An acidic patch and an exposed hydrophobic surface ask for different things: one pairs with positive charge, while the other needs nonpolar atoms to cover it. Both lie side by side on our target, a bacterial nucleotidyltransferase domain-containing protein, and an 82-residue helical minibinder has to meet them together. The structures and binding effects described here may be plausible, but all are predictions, not measurements.

Target: MPGGKKVNLSEATVQEIVGRILSASDPEKIIIFGSAATGTMDADSDIDVLVVSRCLYDARKQRRKLAEALLDIGYPIDLVLISSEWFDESKDVIGGIAYPANKYGKVVYDAA

Starting binder: QKKMSEYELLLNRLEAYVFWLKIILREVERRGGNGEPFVEEVYATASKMIEIYEKSPDEDIEKLFELGKKYFEEIIELIEKN

In silico complex, binder last:
Amino acid sequence: MPGGKKVNLSEATVQEIVGRILSASDPEKIIIFGSAATGTMDADSDIDVLVVSRCLYDARKQRRKLAEALLDIGYPIDLVLISSEWFDESKDVIGGIAYPANKYGKVVYDAA
Amino acid sequence: QKKMSEYELLLNRLEAYVFWLKIILREVERRGGNGEPFVEEVYATASKMIEIYEKSPDEDIEKLFELGKKYFEEIIELIEKN
């Protein structure tokens, strides 16, 4: 038996991440990066998550609330929030966070 | 209403730039150290981080800036080795 990829549960993990974020916030988009986005995760992989928020009124508080909702997901989660305004302004501009999201990220939730 | 202050916006943006450099570093590592496709993005991001640091240098900004600088330096080392 060839050593199977460790990462095939990434879809279930992704759906759990999305569900927990939606339970704690009202995002416009959720985007994941890295091996989680490509289906190549192993047990040591981080999950890097960008949350695009329609209403970013207190980013540190919102990020803390989301981090608490994502405890015990089984992987380290690194999460950042940006506003929808900044995402839309920067998605076609090199050096903006939305540009790499469109190029390297996987949109796993889109309210539109 | 409770909109973010200018300082809070700068801090949020710096967090995002540092996050982005982490993403680039992971992607360069996944590609076996080939970072040439990211050079423009890396330098553009670093320039934005420097602008924030110069505008509002305090303990929280400095900690984030130093983390982003570490990621930047690791990326550049990988690019220069390739």

Each mutant is built on the best design so far, called the baseline, and compared with it. Residues belong to the binder unless marked as the target's.

## Lys2 and Ala16

The first mutant combines p.Lys2Arg and p.Ala16Lys. Lys2 grazes target Tyr57, while Ala16, on the first helix, rests against target Trp86. Predicted affinity falls steeply, and no reliable bound structure emerges. A long, charged lysine may fit poorly in alanine's hydrophobic surroundings, though the two swaps cannot be separated.

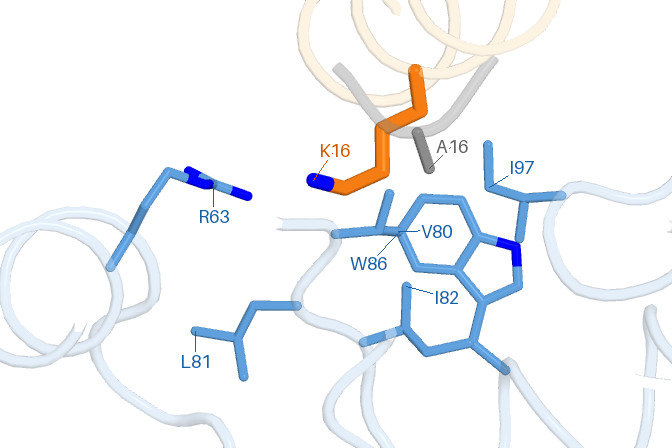
p.Ala16Lys near target Val80, Ile82, Trp86 and Ile97, with the old side chain gray, the new one orange and target residues blue. Here and below, any dashes link polar atoms that lie close in one sampled model; a bond that most other predictions lack is treated as absent in the text.

## Ala16 and Phe19

Next come p.Ala16Val and p.Phe19Met. Ala16 meets target Trp86, and Phe19 spreads across target Phe33, Asp48, Val49, Asp78, Val80 and Ile97. With both in place, the binder is expected to bind worse. Val16 reaches target Val80, Ile82 and Ile97 as well as Trp86, but Met19 touches only target Arg63 and Val80. The extra packing may not repay the loss of a broad aromatic ring.

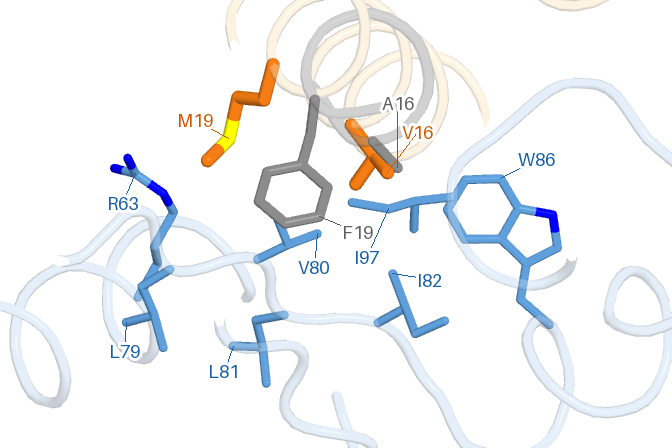
p.Phe19Met and p.Ala16Val among target Arg63, Val80, Ile82, Trp86 and Ile97.

## Glu15 and Lys22

Here p.Glu15Gln accompanies p.Lys22Phe. Glu15 brushes target Val80, and Lys22 forms salt bridges with the acidic patch: target Asp46, Asp48 and Asp78. The modelled grip is far weaker, with no dependable pose. Phenylalanine cannot balance those carboxylates, making it the likelier culprit.

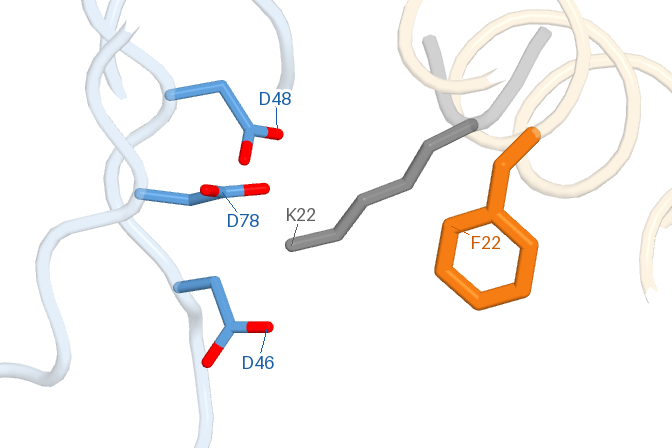
p.Lys22Phe, laid onto the baseline pose, beside target Asp46, Asp48 and Asp78.

## Asn12, Lys22 and Arg26

This mutant carries p.Asn12Ser, p.Lys22Leu and p.Arg26Lys. Asn12 hydrogen-bonds to the backbone of target Leu81, Lys22 pairs with all three aspartates, and Arg26 with target Asp46 and Asp48. Computed affinity is much lower, and the binding pose is uncertain. Again the charge at 22 is gone, although serine may also be too short for Asn12's hydrogen bond.

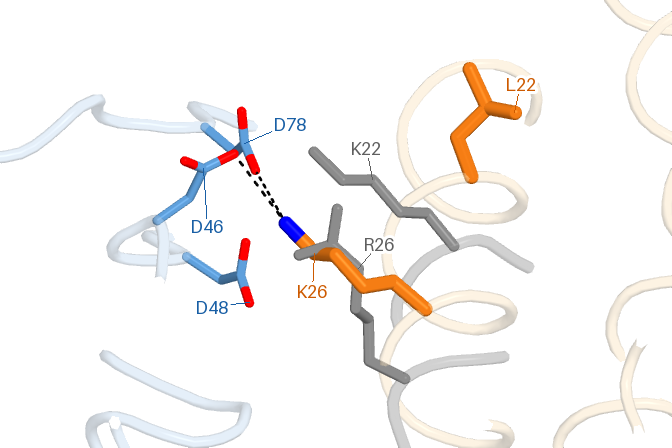
p.Arg26Lys and p.Lys22Leu at target Asp46, Asp48 and Asp78.

## Gln1 and Asp60

The swaps p.Gln1His and p.Asp60Glu alter the N-terminus and third helix, where neither residue has a steady target contact. Predicted affinity stands above the baseline's, so both carry forward. His1 settles against target Cys55, and Glu60 forms a salt bridge with target Arg60, which Glu15 now also contacts. Glutamate's extra methylene probably supplies the reach, but either swap could be responsible for the gain.

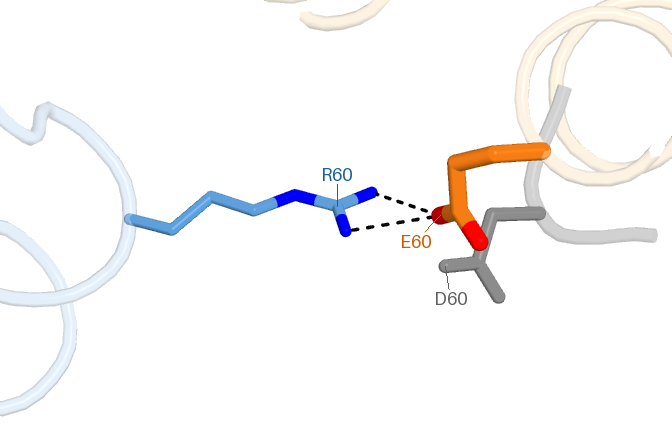
p.Asp60Glu beside target Arg60.

## Ile24, Arg30 and Ser47

Now we have p.Ile24Leu, p.Arg30Lys and p.Ser47Lys. Only Arg30 steadily touches the target, hydrogen-bonding to its Ser35. Computed affinity drops sharply, leaving no trustworthy complex. Lysine keeps the charge but may lack the reach and hydrogen-bonding geometry of arginine. The other swaps could also disturb the binder itself.

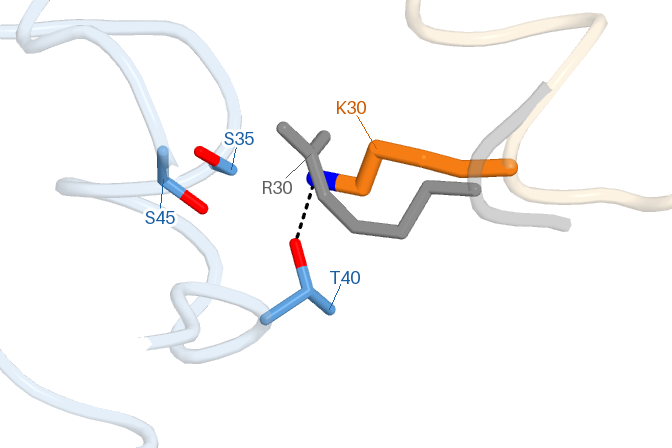
p.Arg30Lys near target Ser35, Thr40 and Ser45.

## Leu11, Arg30 and Ala44

This mutant brings together p.Leu11Tyr, p.Arg30Gln and p.Ala44Arg. Leu11 lies against target Arg60, Arg30 meets target Ser35, and Ala44, on the second helix, touches target Ile94. With these in place, the binder is expected to bind far worse, and no convincing pose appears. Two contact residues grow while arginine is lost, so crowding and a missing hydrogen bond are both possible causes.

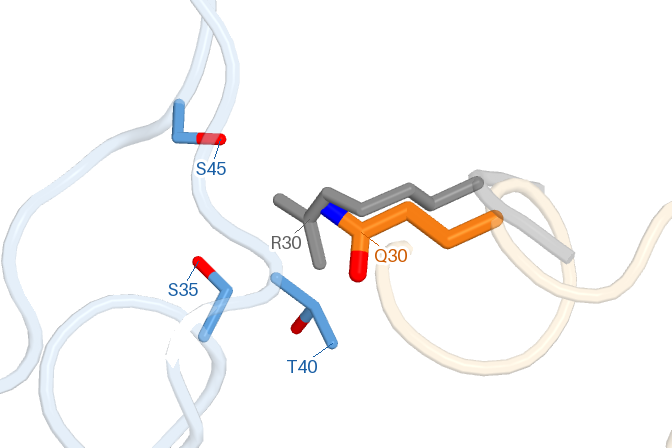
p.Arg30Gln near target Ser35, Thr40 and Ser45.

## Arg30 and Glu60

The swaps p.Arg30Tyr and p.Glu60Phe replace the partners of target Ser35 and Arg60, respectively. They yield a binder predicted to grip much less firmly, without a settled pose. Phenylalanine cannot keep the salt bridge. Three different replacements for Arg30 have now fared badly, which suggests that arginine matters, although none came alone.

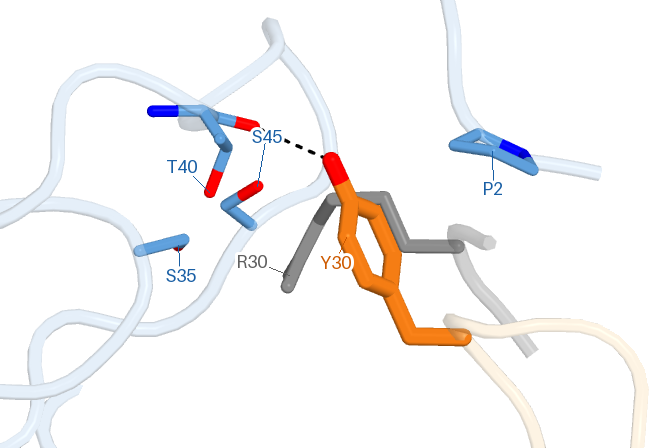
p.Arg30Tyr near target Pro2, Ser35, Thr40 and Ser45.

## Glu15 and Trp20

Here p.Glu15Gln returns, with p.Trp20Tyr. Glu15 now pairs with target Arg60, while Trp20 covers target Phe33, Gly96, Ile97 and Pro100. Modelled affinity is similar, and the baseline stays. Gln15 loses the salt bridge, while Tyr20 trades target Phe33 for Gly95 and keeps the rest. Another aromatic ring seems adequate here, and the tolerance of Gln15 points further toward Phe22 as the earlier problem.

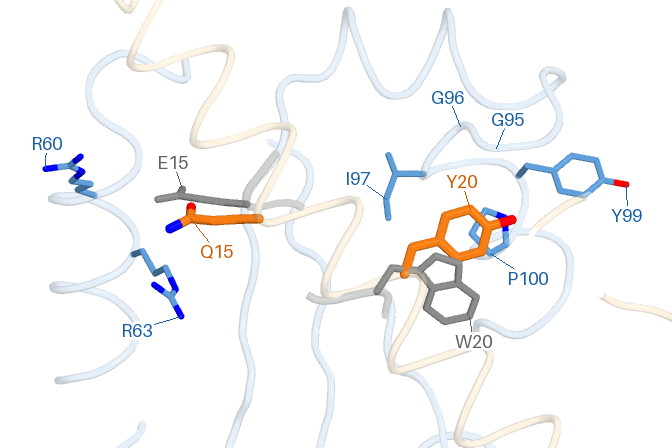
p.Trp20Tyr and p.Glu15Gln with target Arg60, Arg63, Gly95, Gly96, Ile97 and Pro100.

## Arg26 and Leu67

Next, p.Arg26Lys is paired with p.Leu67Lys. Arg26 bridges all three target aspartates, and Leu67 has no lasting target contact. Predicted affinity stands about level with the baseline's, and neither swap is kept. Lys26 holds target Asp46 and Asp48, Lys22 regains a bridge to target Asp46, and Lys67 stays clear. Positive charge at 26 appears to matter more than which residue supplies it.

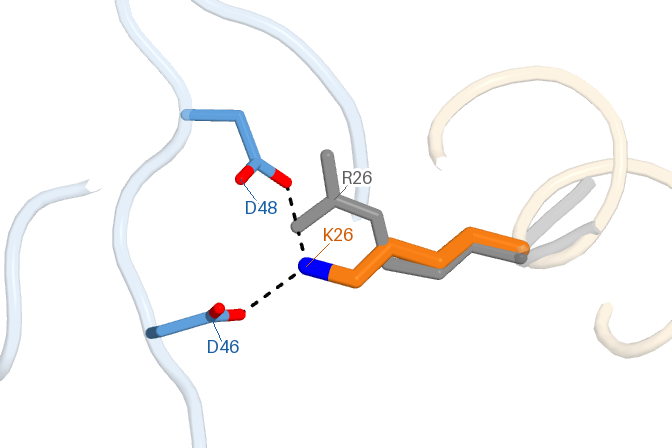
p.Arg26Lys at target Asp46 and Asp48, with the old binder laid onto the new pose.

## Arg13, Glu40 and Glu41

This mutant has p.Arg13Trp, p.Glu40Phe and p.Glu41Val. Arg13 leans on target Trp86 and pairs with target Glu89, while both glutamates touch target Ile94. Computed affinity decreases greatly. Trp13 and Phe40 retain their predecessors' packing partners, but the salt bridge disappears and Val41 loses steady contact. Added hydrophobicity apparently does not make up for lost charge and reach.

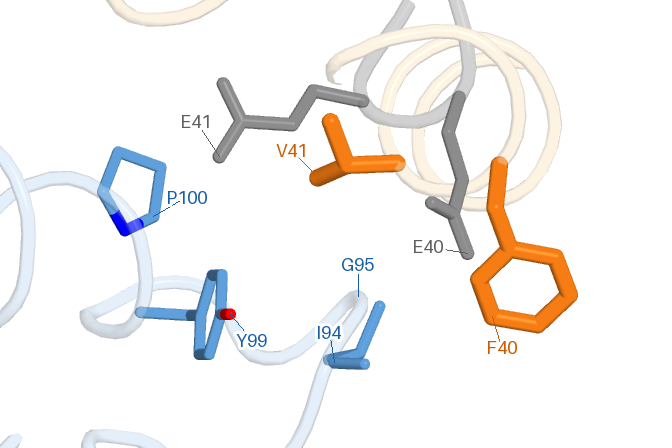
p.Glu41Val and p.Glu40Phe near target Ile94, Gly95, Tyr99 and Pro100.

## Ala16 and Ala44

The swaps p.Ala16Arg and p.Ala44Pro replace alanines that touch target Trp86 and Ile94, respectively. With both in place, expected binding is far worse, and the pose is unreliable. Arginine may crowd position 16, where every larger residue has accompanied a loss. Proline may also distort the second helix, since it cannot donate a backbone hydrogen bond.

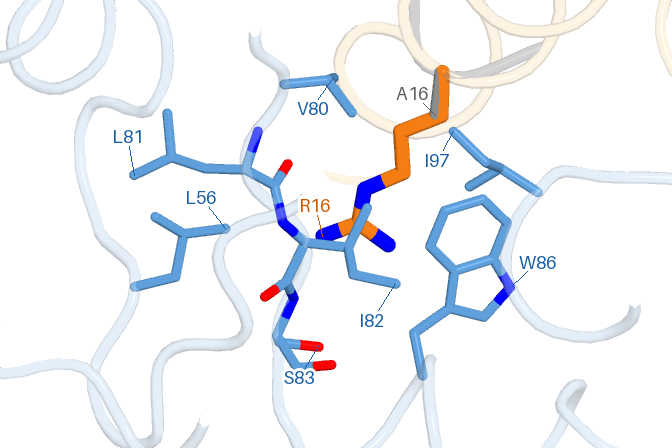
p.Ala16Arg, laid onto the baseline pose, near target Val80, Ile82, Trp86 and Ile97.

## Glu15, Glu27 and Glu41

Now come p.Glu15Leu, p.Glu27Arg and p.Glu41Gln. Glu15 pairs with target Arg60, Glu27 skims target Ser35, and Glu41 rests on target Ile94. The predicted grip is much looser. Leu15 touches target Ala59 and Arg60, Arg27 bridges to target Asp48, and Gln41 only grazes the target loop around Ile94. Asn12's hydrogen bond moves from target Leu81 to Leu56, hinting at a shifted helix that the new salt bridge cannot offset.

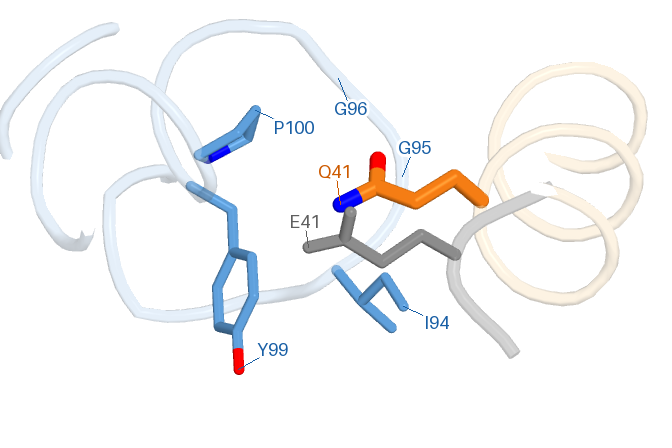
p.Glu41Gln near target Ile94, Gly95, Gly96, Tyr99 and Pro100.

## Arg26, Glu40 and Lys48

This mutant combines p.Arg26Lys, p.Glu40Pro and p.Lys48Asn. Arg26 engages the acidic patch, Glu40 touches target Ile94, and Lys48 lies against target Gly95. Modelled affinity is higher, and all three swaps join the baseline. Lys26 bridges all three aspartates, Pro40 hardly meets the target, and Asn48 hydrogen-bonds to the backbone of target Gly95, which Tyr17 and Thr45 now touch too. A short amide suits exposed glycine backbone, so a closer fit there is plausible, though no swap is isolated.

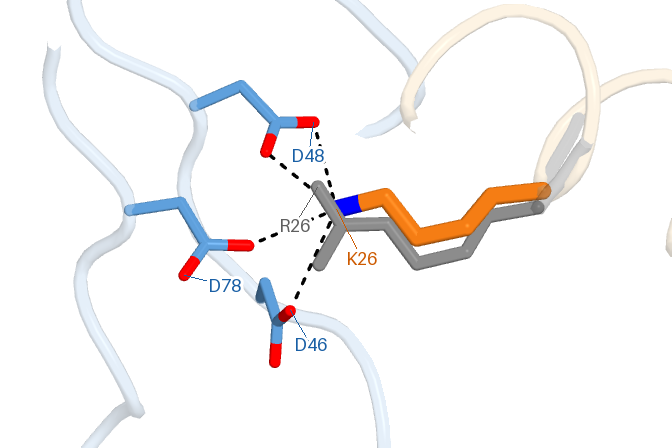
p.Arg26Lys with target Asp46, Asp48 and Asp78.

## Glu29 and Lys55

The charge reversals p.Glu29Lys and p.Lys55Glu affect residues with no steady target contact. Predicted affinity stands roughly level with the baseline's, which is retained. Neither new side chain engages the target and the net charge is unchanged, which may explain the indifference.

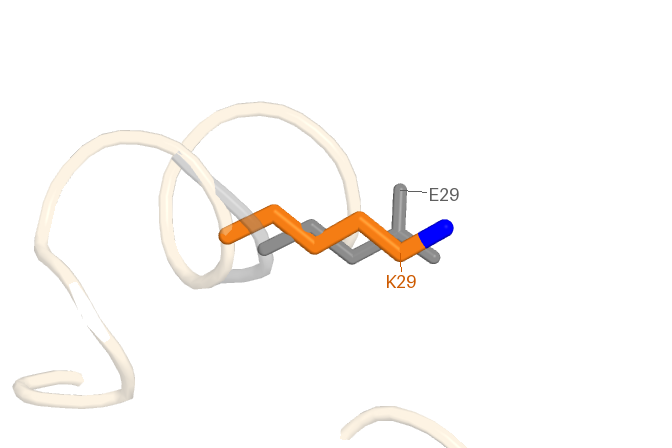
p.Glu29Lys, with no target residue close enough to draw.

## Glu36 and Val39

Both p.Glu36Lys and p.Val39Leu fall on the second helix, at positions without lasting target contacts. Computed affinity decreases. The new residues also stay off the target, yet Tyr17 loses target Gly95 and Gly96, and Glu15 stops packing against target Arg60. The effect looks indirect, and the contacts do not reveal its cause.

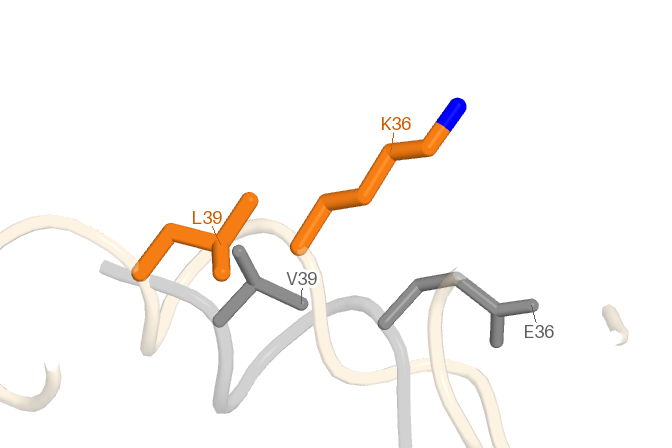
p.Glu36Lys and p.Val39Leu, with no target residue close enough to draw.

## Asn48 and Glu60

Here p.Asn48Met and p.Glu60Met replace a hydrogen bond donor or acceptor at target Gly95 and the salt-bridge partner of target Arg60. With both in place, the binder is expected to bind worse. Met48 makes no steady contact, and Met60 only brushes the arginine. Methionine has the length but apparently lacks the polar chemistry these sites favor.

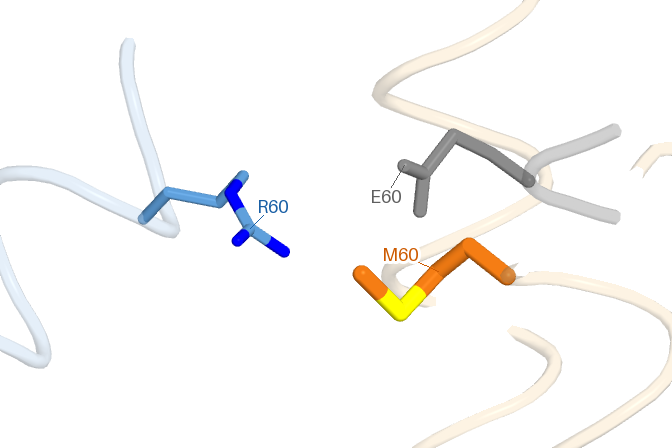
p.Glu60Met beside target Arg60.

## Trp20, Gly35 and Ser56

This mutant carries p.Trp20Ile, p.Gly35Lys and p.Ser56Ala. Trp20 covers target Phe33, Gly96, Ile97 and Pro100, while the other two have no steady target contact. The modelled grip is far weaker, with no credible pose. Unlike tyrosine, isoleucine offers no flat ring to span this surface, although losing Gly35 could also strain the binder's fold.

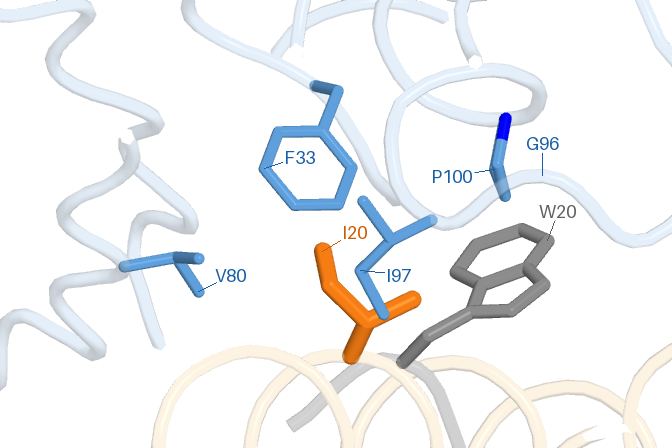
p.Trp20Ile near target Phe33, Val80, Gly96, Ile97 and Pro100.

## What this target wants

The best design carries p.Gln1His, p.Arg26Lys, p.Glu40Pro, p.Lys48Asn and p.Asp60Glu. It is predicted to bind far better than the starting design, with a confidently modelled interface.

Final binder: HKKMSEYELLLNRLEAYVFWLKIILKEVERRGGNGEPFVPEVYATASNMIEIYEKSPDEEIEKLFELGKKYFEEIIELIEKN

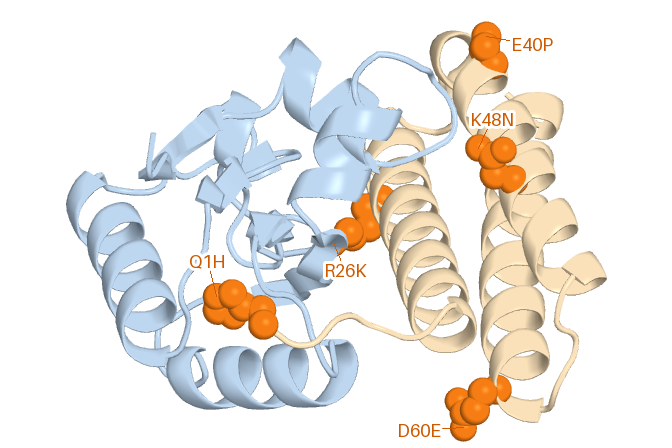
The final complex, with the target pale blue, the binder pale orange and side chains that differ from the start as orange spheres.

The first helix carries most of the interface. The predictions favor aromatic rings at 19 and 20, over target Phe33, Val80, Ile97 and Pro100, with either tryptophan or tyrosine at 20 and a small alanine nearby at 16. For target Asp46, Asp48 and Asp78, they favor lysine at 22 and either lysine or arginine at 26.

Around that center, the favored designs keep Asn12 at the backbone of target Leu81, Arg13 by target Trp86, Arg30 at target Ser35 and Glu60 opposite target Arg60. Glu41, Ala44 and Asn48 line the target's loop at Ile94 and Gly95.

The predictions argue against enlarging position 16, dropping either aromatic ring, putting hydrophobic residues at 22, 48 or 60, and replacing Arg30 or Glu41. Because every mutant combines several swaps, these preferences remain inferences about each individual position.